Antibody Fv design against a bacterial DUF465 domain-containing protein

The binder covered a helical surface of a bacterial DUF465 domain-containing protein, a face rich in glutamate and lysine with hydrophobic side chains set among them. Nothing here was measured: every structure and every outcome is a computed prediction.

Target sequence: MPDKELIARLMKENEEFRVLREEHLEFERQIEALKKRKPRGDSTHFEIETIKKKKLKGKDKMEVILTKYR

Starting Fv: VH: QVQLVQSGGGVVQPRRSLRLSCAASGFTFSDYFMHWVRQAPGKGLEWVAVIFFSNVSQYYADSVKGRFTVSRDNSKNTLYLQMNSLRAEDTSVYYCARPYGDDGVGYQSLIPLDTWGQGTLVTVSS VL: QPVLTQPPSASGSPGQRVTISCSGSSSDFGSSYVNWYQQLPGTAPKLLIYSNNNRASGVPDRFSGSKSGTSASLAISGLQSEDEAVYYCAARNPKKEFQWVFGGGTKLTVL

Predicted starting complex, target first:
């Protein structure tokens, strides 16, 4: 099953996958909002990098789930 | 030791405002989503709001949307609930709560609330 | 608005087994994990069971959870007087992101 179709199915049928994907999109929104702030950027840069690490961890968990269905 | 200590409740008139505070200790506050849950006297639990790791993203129950604002100050390890345009039906004990998680990242939206504050009573009456 | 329905009360004698049900109003709860909270009088809720059947840290093994379809159950065996409390089921709102739905609660009386 192509990944695009598998993702669509899991969004409907698997709460763990659905929540991880919703969280991933939310982290992307947070990163974009933080990039728009105009301070001297050291704490903002650290905050963005922290969210990127969390986003990557969620992506890894989603990949584990996808692998079970491939 | 993970703790959430609440303050800021009281008796207020309808259509007035009140701000609740929830002070966190014993964990890396900025790594956790934070929630508000309320309980009307003699009634059940009602989920109110969630805030993510910063003040960028929040979600609200329909019953409070547009009137309540959840915020956080990560430098003070403190969660806030600003309650505006209060109504009699907002009378409740308000709890802050932290999601369950081993490392505080990745699964917080899935796993339920494992640490709760002691609760703060808000009474809205004329 | 999705609803989780619980009986308003339950009772049992010390040493007996009691079960508390939780029924979802929508078929979409079929894929939802169900969690259980205990609220002792005058205290904040305490997590008992997460993800249908996993006990939270420090919860005795006489508490157990199960789920079939849109219905979930909390079982308490070896009932003790300190189990007298209100029990809530909870699940993620299947229609809205990042939100919890609680059942109405079941007041357990130990006779």
């Amino acid at each position: 099953m192509p990944d695009k179709e598998l993702i669509a199915r899991l969004m409907k049928e698997n709460e763990e996958f659905r929540v991880l994907r919703e969280e991933h999109l939310e982290f992307e929104r947070q990163i974009e909002a933080l990039k728009k702030r105009k301070p001297r950027g050291d704490s903002t840069h650290f905050e963005i990098e922290t969210i990127k690490k969390k986003k990557l961890k969620g992506k890894d968990k989603m990949e584990v789930i996808l692998t079970k269905y491939r | 030791q993970v703790q959430l200590v609440q303050s800021g409740g009281g008796v207020v008139q309808p259509r007035r405002s009140l701000r609740l505070s929830c002070a966190a200790s014993g964990f890396t506050f900025s790594d956790y989503f934070m929630h508000w849950v309320r309980q009307a006297p003699g009634k059940g639990l009602e989920w109110v709001a969630v805030i993510f790791f910063s003040n960028v993203s929040q979600y609200y129950a329909d019953s409070v949307k547009g009137r309540f604002t959840v915020s956080r100050d990560n430098s003070k390890n403190t969660l806030y609930l600003q309650m505006n345009s209060l109504r009699a039906e907002d009378t409740s004990v308000y709890y802050c709560a932290r999601p369950y998680g081993d490392d505080g990242v990745g699964y917080q939206s899935l796993i339920p609330l494992d640490t709760w504050g002691q609760g703060t009573l808000v009474t809205v009456s004329s | 608005q999705p609803v989780l329905t619980q009986p308003p009360s339950a009772s049992g004698s010390p040493g007996q087994r009691v079960t508390i049900s939780c029924s979802g109003s929508s078929s979409d709860f079929g894929s939802s994990y169900v969690n259980w909270y205990q609220q002792l009088p005058g205290t904040a809720p305490k997590l008992l069971i997460y993800s249908n059947n996993n006990r939270a840290s420090g919860v005795p093994d006489r508490f157990s959870g199960s789920k079939s379809g849109t219905s979930a159950s909390l079982a308490i065996s070896g009932l003790q007087s300190e189990d007298e409390a209100v029990y809530y089921c909870a699940a993620r709102n299947p229609k809205k992101e990042f939100q919890w739905v609680f059942g109405g609660g079941t007041k357990l009386t130990v006779l």

Binder residues carry the label HC (heavy chain) or LC (light chain), and unlabelled residues belong to the target. Numbering runs sequentially along each chain and follows no antibody scheme. Each step was made on the best design so far, called the reference, and compared with it.

Step 1 combined HC D103Q and HC L110R in CDR-H3. HC Asp103 had only grazed Lys57, while HC Leu110 lay against Glu15, Glu16 and Val19. Compared with the reference, the pair produced far looser predicted binding and was dropped. Neither new residue could be placed with confidence, so the contacts offered no explanation and neither mutation could be singled out.

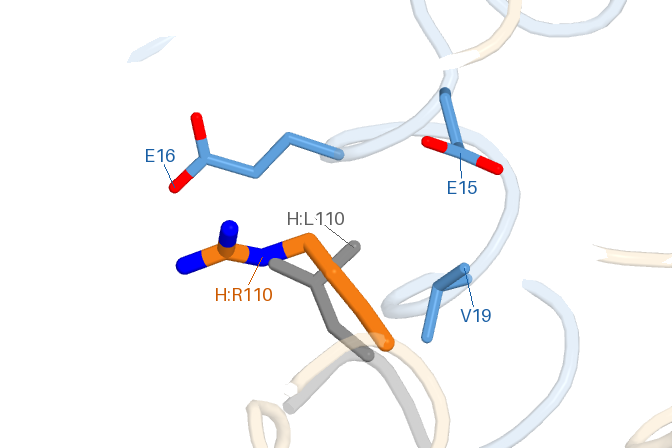
HC L110R is shown with the old side chain in gray, the new one in orange, and target Glu15, Glu16 and Val19 in blue. Each close-up shows one of several predicted models, with close polar atoms joined by dashes; the description keeps to bonds found in a majority of the models.

Step 2 made HC G106Y and HC S109G in the same loop. HC Gly106 had brushed Leu20 and Glu23, and HC Ser109 hydrogen-bonded to Glu23 through both backbone and side chain. According to the structural model, the mutations decreased binding, and they were set aside. HC Tyr106 reached Lys57, but HC Gly109 kept only the backbone bond. Losing a hydroxyl that partnered the carboxylate may have outweighed the added packing.

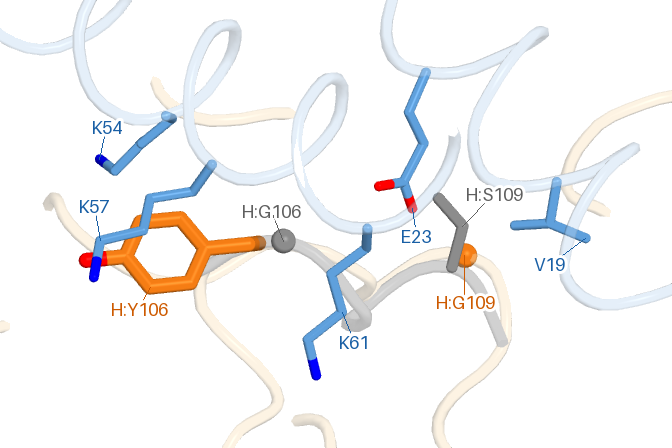
HC G106Y and HC S109G are shown with target Val19, Glu23, Lys54, Lys57 and Lys61.

Step 3 was LC E97K in CDR-L3, where LC Glu97 had rested against the similarly charged Glu22. Following the mutation, predicted binding was essentially unaltered, and the reference stood. LC Lys97 still touched Glu22 but came close to Arg29, so one repulsion may simply have replaced another.

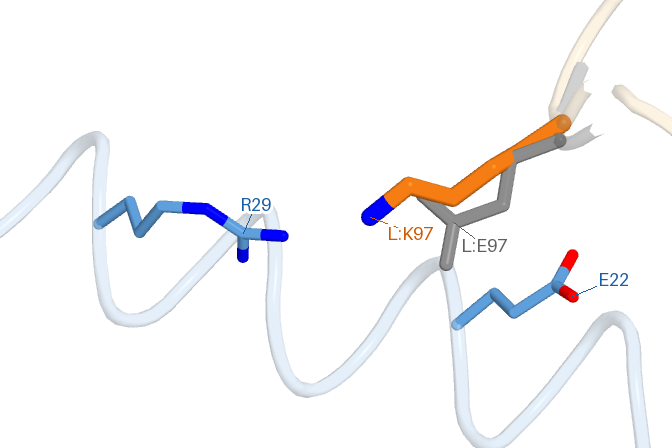
LC E97K is shown with target Glu22 and Arg29.

Step 4 joined HC F52W, HC V105G, HC I111K and LC E97K. HC Phe52 in CDR-H2 had lain against Glu26 and Phe27, HC Val105 against Lys54 and Lys57, and LC Glu97 against Glu22. HC Ile111 had no stable contact. Under these mutations the modelled interface became stronger, and all four entered the reference.

HC Trp52 extended the packing to Glu23, while HC Phe33 lost its hold on Glu23 and Phe27. HC Gly105 only skimmed Lys61, HC Lys111 made no lasting contact, and LC Lys97 stayed on Glu22. The broader indole ring was a plausible source of the gain, though it was not tested alone.

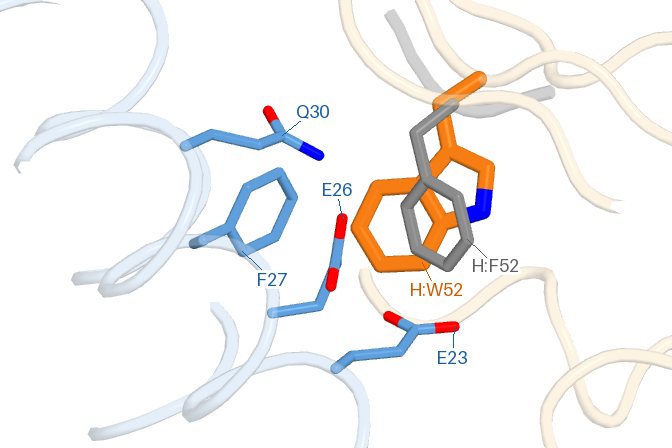
HC F52W is shown with target Glu23, Glu26, Phe27 and Gln30.

Step 5 paired HC Y107Q in CDR-H3 with LC Y33L in CDR-L1. HC Tyr107 had leaned on Leu20 and Lys61, and LC Tyr33 met Glu15 through packing and a backbone hydrogen bond. The prediction marked this as probably a better binder, and it became the reference.

HC Gln107 kept the old packing, added packing and a hydrogen bond at Glu16, and bonded through its backbone to Glu23. The backbone of HC Gly106 gained a bond to Lys61, while LC Leu33 retained only its backbone bond. A flexible amide may have suited these charged surroundings better than a rigid ring.

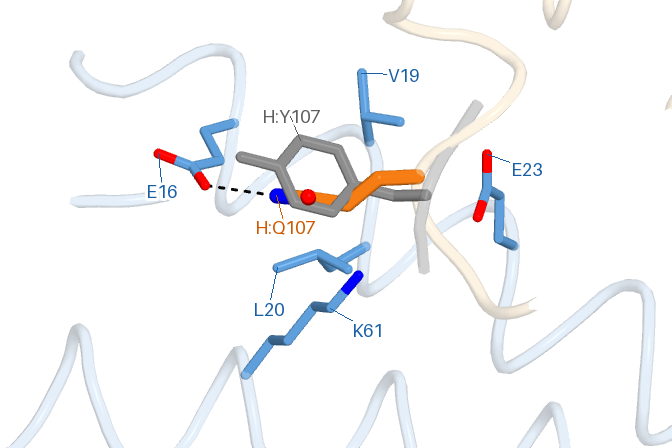
HC Y107Q is shown with target Glu16, Val19, Leu20, Glu23 and Lys61.

Step 6 was the reversal HC Q107Y, replacing the glutamine that touched Glu16, Leu20, Glu23 and Lys61. This variant was predicted to engage the target less strongly than the reference did, so glutamine stayed. HC Tyr107 hydrogen-bonded to Lys61 but left Glu16. The bond from HC Gly106 to Lys61 and a salt bridge from LC Arg92 to Glu15 also disappeared. This isolated a preference for glutamine, perhaps because it reached Glu16 while accommodating neighbouring contacts.

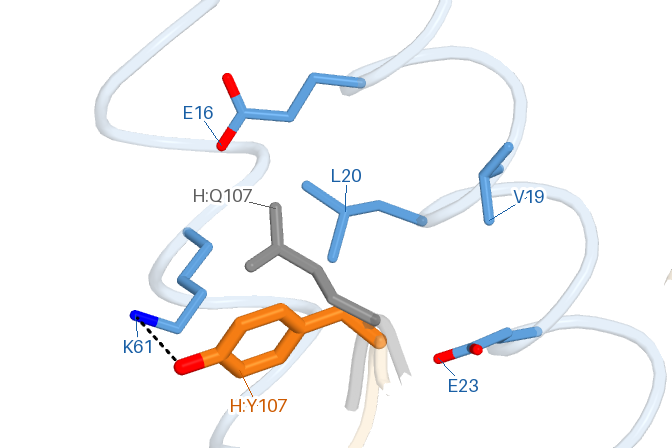
HC Q107Y is shown with target Glu16, Val19, Leu20, Glu23 and Lys61.

Step 7 made HC G104T and LC F98L. HC Gly104 had lightly touched Lys54, and LC Phe98 in CDR-L3 lay across Glu22, Glu23 and Glu26. Against the reference, the pair gave far looser computed binding and was discarded. Neither new residue held a contact, and HC Gly106, HC Gln107 and LC Arg92 each lost an interaction. Leucine may have been a poor substitute for a flat ring covering the glutamates' methylene groups, though threonine could also have strained CDR-H3.

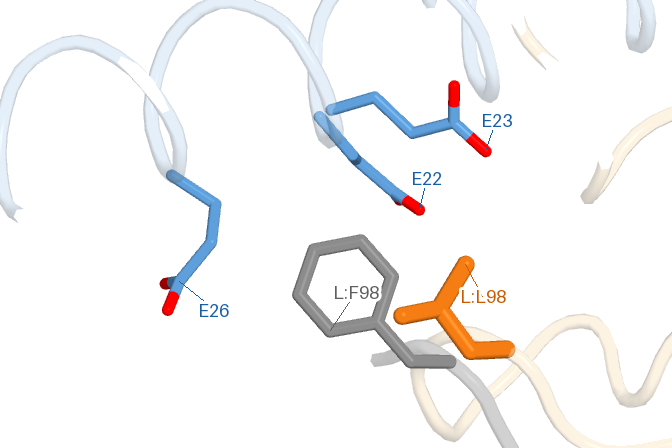
LC F98L is shown with target Glu22, Glu23 and Glu26.

Step 8 was LC R92W in CDR-L3. LC Arg92 had formed salt bridges with Glu15 and Glu22 and rested on Glu15 and Val19. In the model, the mutation decreased binding, and arginine was retained. LC Trp92 scarcely reached Glu15 and Val19, while HC Gln107 let go of Glu16 and HC Gly106 of Lys61. The likely cause was the loss of a positive charge between acidic side chains.

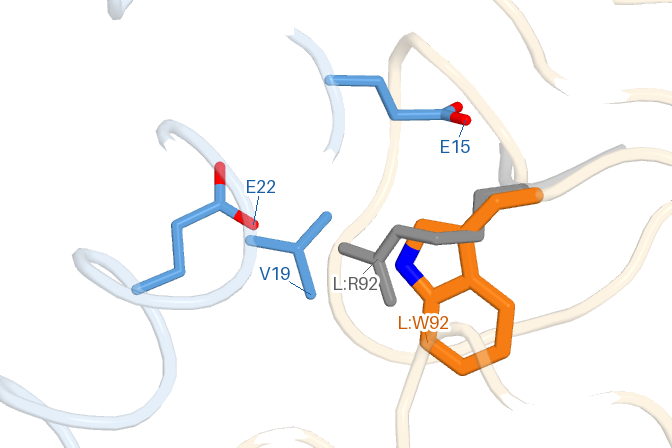
LC R92W is shown with target Glu15, Val19 and Glu22.

Step 9 was the reversal LC L33Y, at a leucine that held Glu15 only by its backbone. Afterwards, predicted binding was about unchanged, and leucine remained. LC Tyr33 kept that bond and regained packing on Glu15 to no evident benefit, which pointed to HC Y107Q as the useful part of step 5.

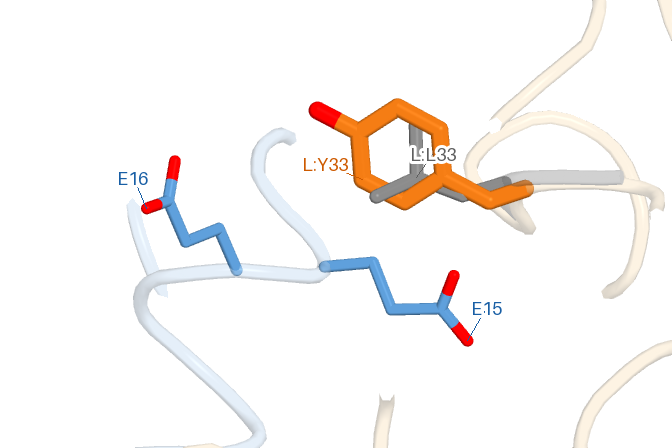
LC L33Y is shown with target Glu15 and Glu16.

Step 10 combined HC D103E, HC G106L, HC L110I and LC S32T. HC Asp103 had grazed Lys57, and LC Ser32 had grazed Glu15. The HC Gly106 backbone bonded to Lys61, and HC Leu110 covered Glu15, Glu16 and Val19. The modelled interface became neither stronger nor weaker, and the set was not kept.

HC Leu106 traded the backbone bond for packing on Lys57, HC Ile110 covered the same patch, LC Thr32 settled on Glu15, and HC Glu103 found no steady partner. Small gains and losses may have cancelled.

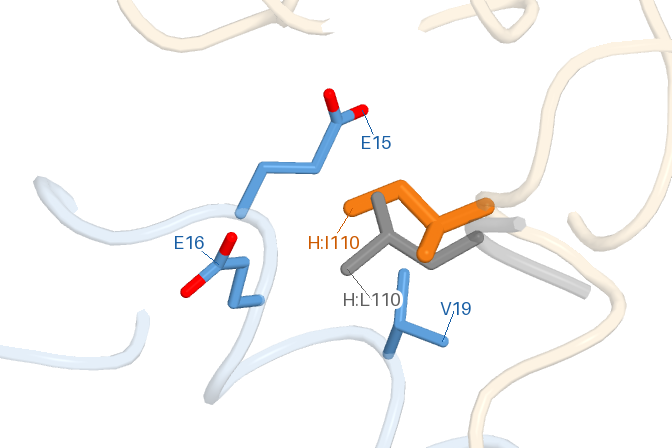
HC L110I is shown with target Glu15, Glu16 and Val19.

Step 11 was HC G106I, at the glycine whose backbone bonded to Lys61. The computation rated it a probable improvement in binding, and it became the reference. HC Ile106 gave up that bond but lay against Lys57 and Lys61. HC Gln107 loosened its contact with Glu16, though it bonded to that residue's backbone, and gained packing on Val19 and a hydrogen bond to Lys61. Lysine stems offer hydrophobic surface, and isoleucine apparently spanned these well. Tyrosine and leucine, each tried alongside other mutations, had reached only Lys57.

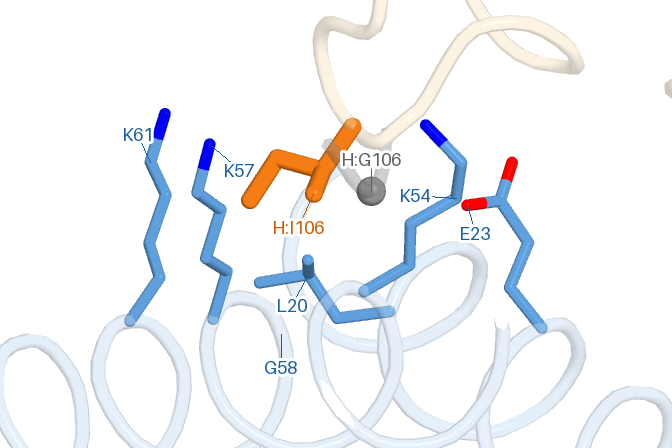
HC G106I is shown with target Leu20, Glu23, Lys54, Lys57, Gly58 and Lys61.

Step 12 brought together HC I106S, HC Q108R, LC L33I and LC F98Y. HC Ile106 had covered Lys57 and Lys61, and LC Phe98 covered Glu22, Glu23 and Glu26. HC Gln108 and LC Leu33 made backbone bonds to Glu23 and Glu15, respectively. The variant was predicted to engage the target far less strongly than the reference and was dropped.

HC Ser106 and HC Arg108 hardly met the target, whereas LC Ile33 kept its bond. LC Tyr98 touched only Glu22, hydrogen-bonding to its backbone. Lost packing in both chains probably contributed, but the effects could not be separated.

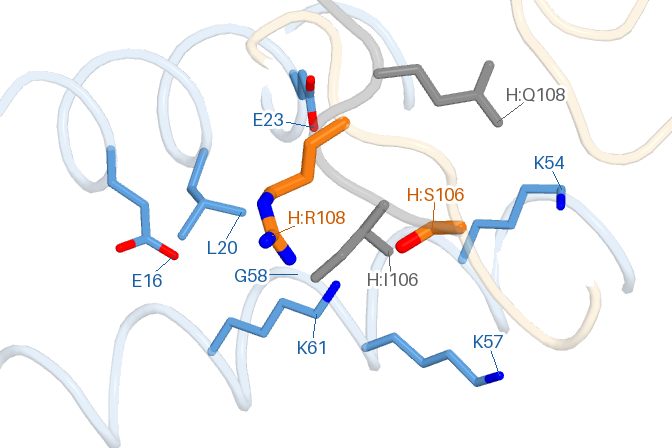
HC I106S and HC Q108R are shown with target residues including Glu23, Lys57 and Lys61.

Step 13 made HC F53Y, HC Y59I, LC S31G and LC F98N. In CDR-H2, HC Phe53 had rested on Phe27 and Lys54, and HC Tyr59 packed against and hydrogen-bonded to Glu26. LC Ser31 in CDR-L1 touched Glu13 and bonded to Arg18 and the Lys12 backbone, while LC Phe98 covered Glu22, Glu23 and Glu26. The set produced far looser predicted binding than the reference and was not kept.

HC Tyr53 preserved the ring's contacts, but HC Ile59 and LC Asn98 disengaged, and LC Gly31 merely brushed Glu15. Removing several anchors together was the likely cause.

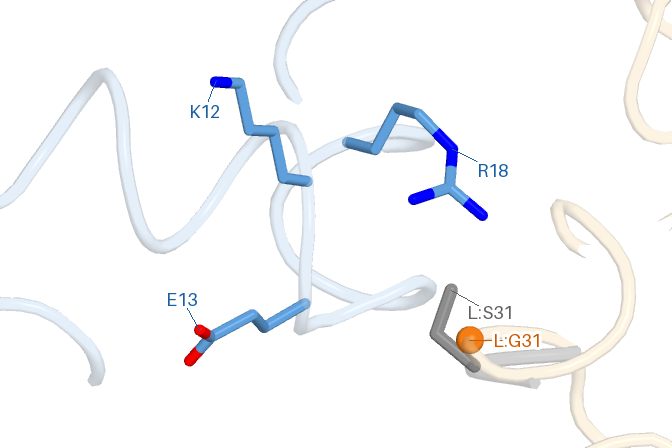
LC S31G is shown with target Lys12, Glu13 and Arg18.

Step 14 combined HC S109T, HC L110I, LC L33Y and LC R92W. HC Ser109 had bonded to Glu23, HC Leu110 covered Glu15, Glu16 and Val19, LC Leu33 bonded to Glu15, and LC Arg92 bridged Glu15 and Glu22. According to the model, the mutations decreased binding, and the reference stood.

HC Thr109 and LC Tyr33 kept their bonds and added packing, HC Ile110 lost Glu15, and LC Trp92 lost the salt bridges. Given step 8, removing the arginine could have been enough to explain the decline.

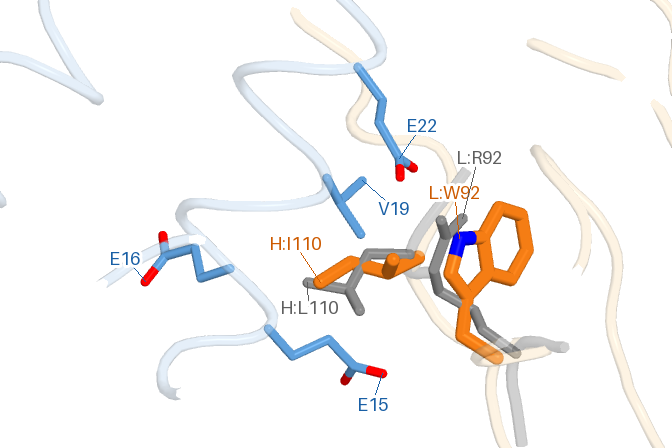
HC L110I and LC R92W are shown with target Glu15, Glu16, Val19 and Glu22.

Step 15 paired HC F53I with LC S31N, replacing the ring on Phe27 and Lys54 and the serine that met Lys12, Glu13 and Arg18. Following these mutations, predicted binding was reduced, and neither was carried forward. HC Ile53 left Phe27 for Thr50 and Ile51 while still touching Lys54, and HC Ser54 lost a hydrogen bond to Glu47. LC Asn31 touched Glu13 without the serine's bonds. Either site could have been responsible.

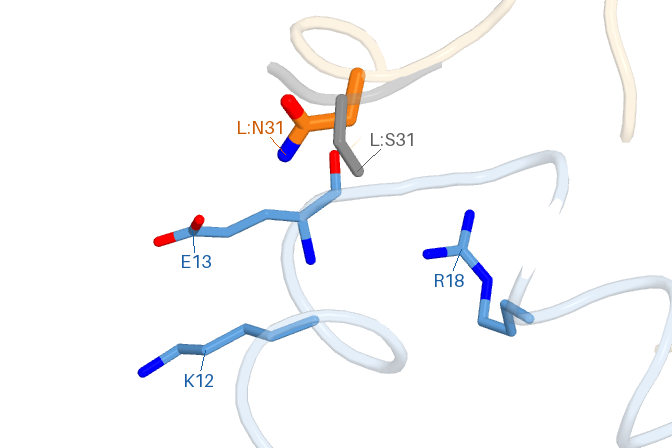
LC S31N is shown with target Lys12, Glu13 and Arg18.

Step 16 made HC F53M and LC S31R, again replacing the ring on Phe27 and Lys54 and the serine bonded to Lys12 and Arg18. Under this pair the modelled interface became weaker, and the reference stayed. HC Met53 kept the ring's partners, but LC Arg31 only touched Glu13. Every replacement of LC Ser31 had lost its hydrogen bonds, suggesting that a small hydroxyl fitted best, although HC Phe53 had changed each time too.

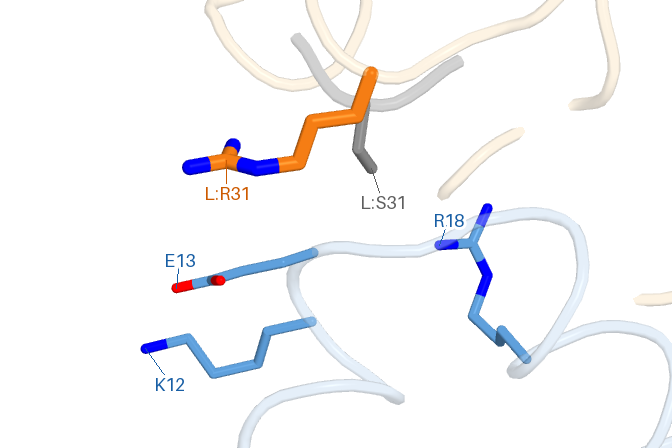
LC S31R is shown with target Lys12, Glu13 and Arg18.

Step 17 was LC K97R, at the lysine resting on Glu22. The prediction marked it as probably a neutral change, and lysine was kept. LC Arg97 also lay on Glu22 without forming a salt bridge. Together with step 3, this suggested that charge mattered little at this position.

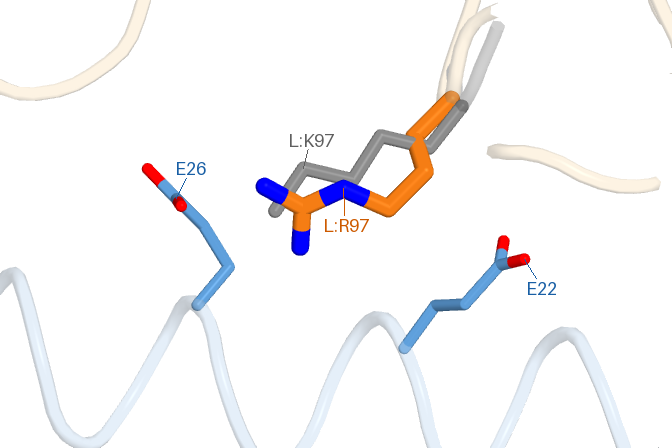
LC K97R is shown with target Glu22 and Glu26.

Step 18 was HC L110V, shortening the side chain over Glu15, Glu16 and Val19. The variant was predicted to engage the target about as strongly as the reference, which remained in place. HC Val110 kept Glu15 and Val19 but lost Glu16, while LC Leu33 gained packing on Glu15. A smaller aliphatic residue appeared sufficient here.

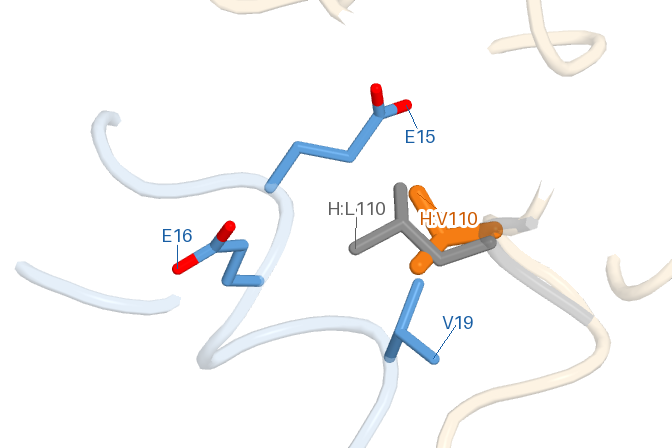
HC L110V is shown with target Glu15, Glu16 and Val19.

The best design overall was the reference from step 11, carrying HC F52W, HC V105G, HC G106I, HC Y107Q, HC I111K, LC Y33L and LC E97K. It was predicted to bind far better than the starting Fv, and its interface was modelled with confidence.

Final Fv: VH: QVQLVQSGGGVVQPRRSLRLSCAASGFTFSDYFMHWVRQAPGKGLEWVAVIWFSNVSQYYADSVKGRFTVSRDNSKNTLYLQMNSLRAEDTSVYYCARPYGDDGGIQQSLKPLDTWGQGTLVTVSS VL: QPVLTQPPSASGSPGQRVTISCSGSSSDFGSSLVNWYQQLPGTAPKLLIYSNNNRASGVPDRFSGSKSGTSASLAISGLQSEDEAVYYCAARNPKKKFQWVFGGGTKLTVL

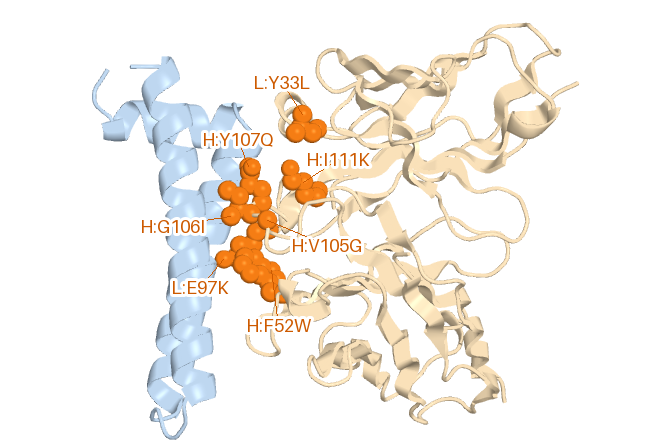
The whole final complex is shown with the target in pale blue, the binder in pale orange, and side chains that differ from the start as orange spheres.

Overall, the predictions favored covering the nonpolar stems of the target's charged residues while giving selected charged tips a polar partner. The clearest preferences, each isolated by a single mutation, were for hydrophobic HC Ile106 across Lys57 and Lys61, the flexible amide of HC Gln107 between Glu16 and Lys61, and positive LC Arg92 between Glu15 and Glu22. Combined mutations gave less direct support to aromatic HC Trp52, HC Phe53, HC Tyr59 and LC Phe98 along the stretch from Glu22 to Phe27, and to the small hydroxyls of HC Ser109 at Glu23 and LC Ser31 at Lys12 and Arg18.

The predictions tolerated leucine or tyrosine at LC 33, either charge at LC 97, and leucine, valine or probably isoleucine at HC 110. They disfavored tyrosine at HC 107 and tryptophan at LC 92, along with every combination that replaced LC Phe98 or LC Ser31, removed the hydroxyl at HC 109, or put arginine at HC 110.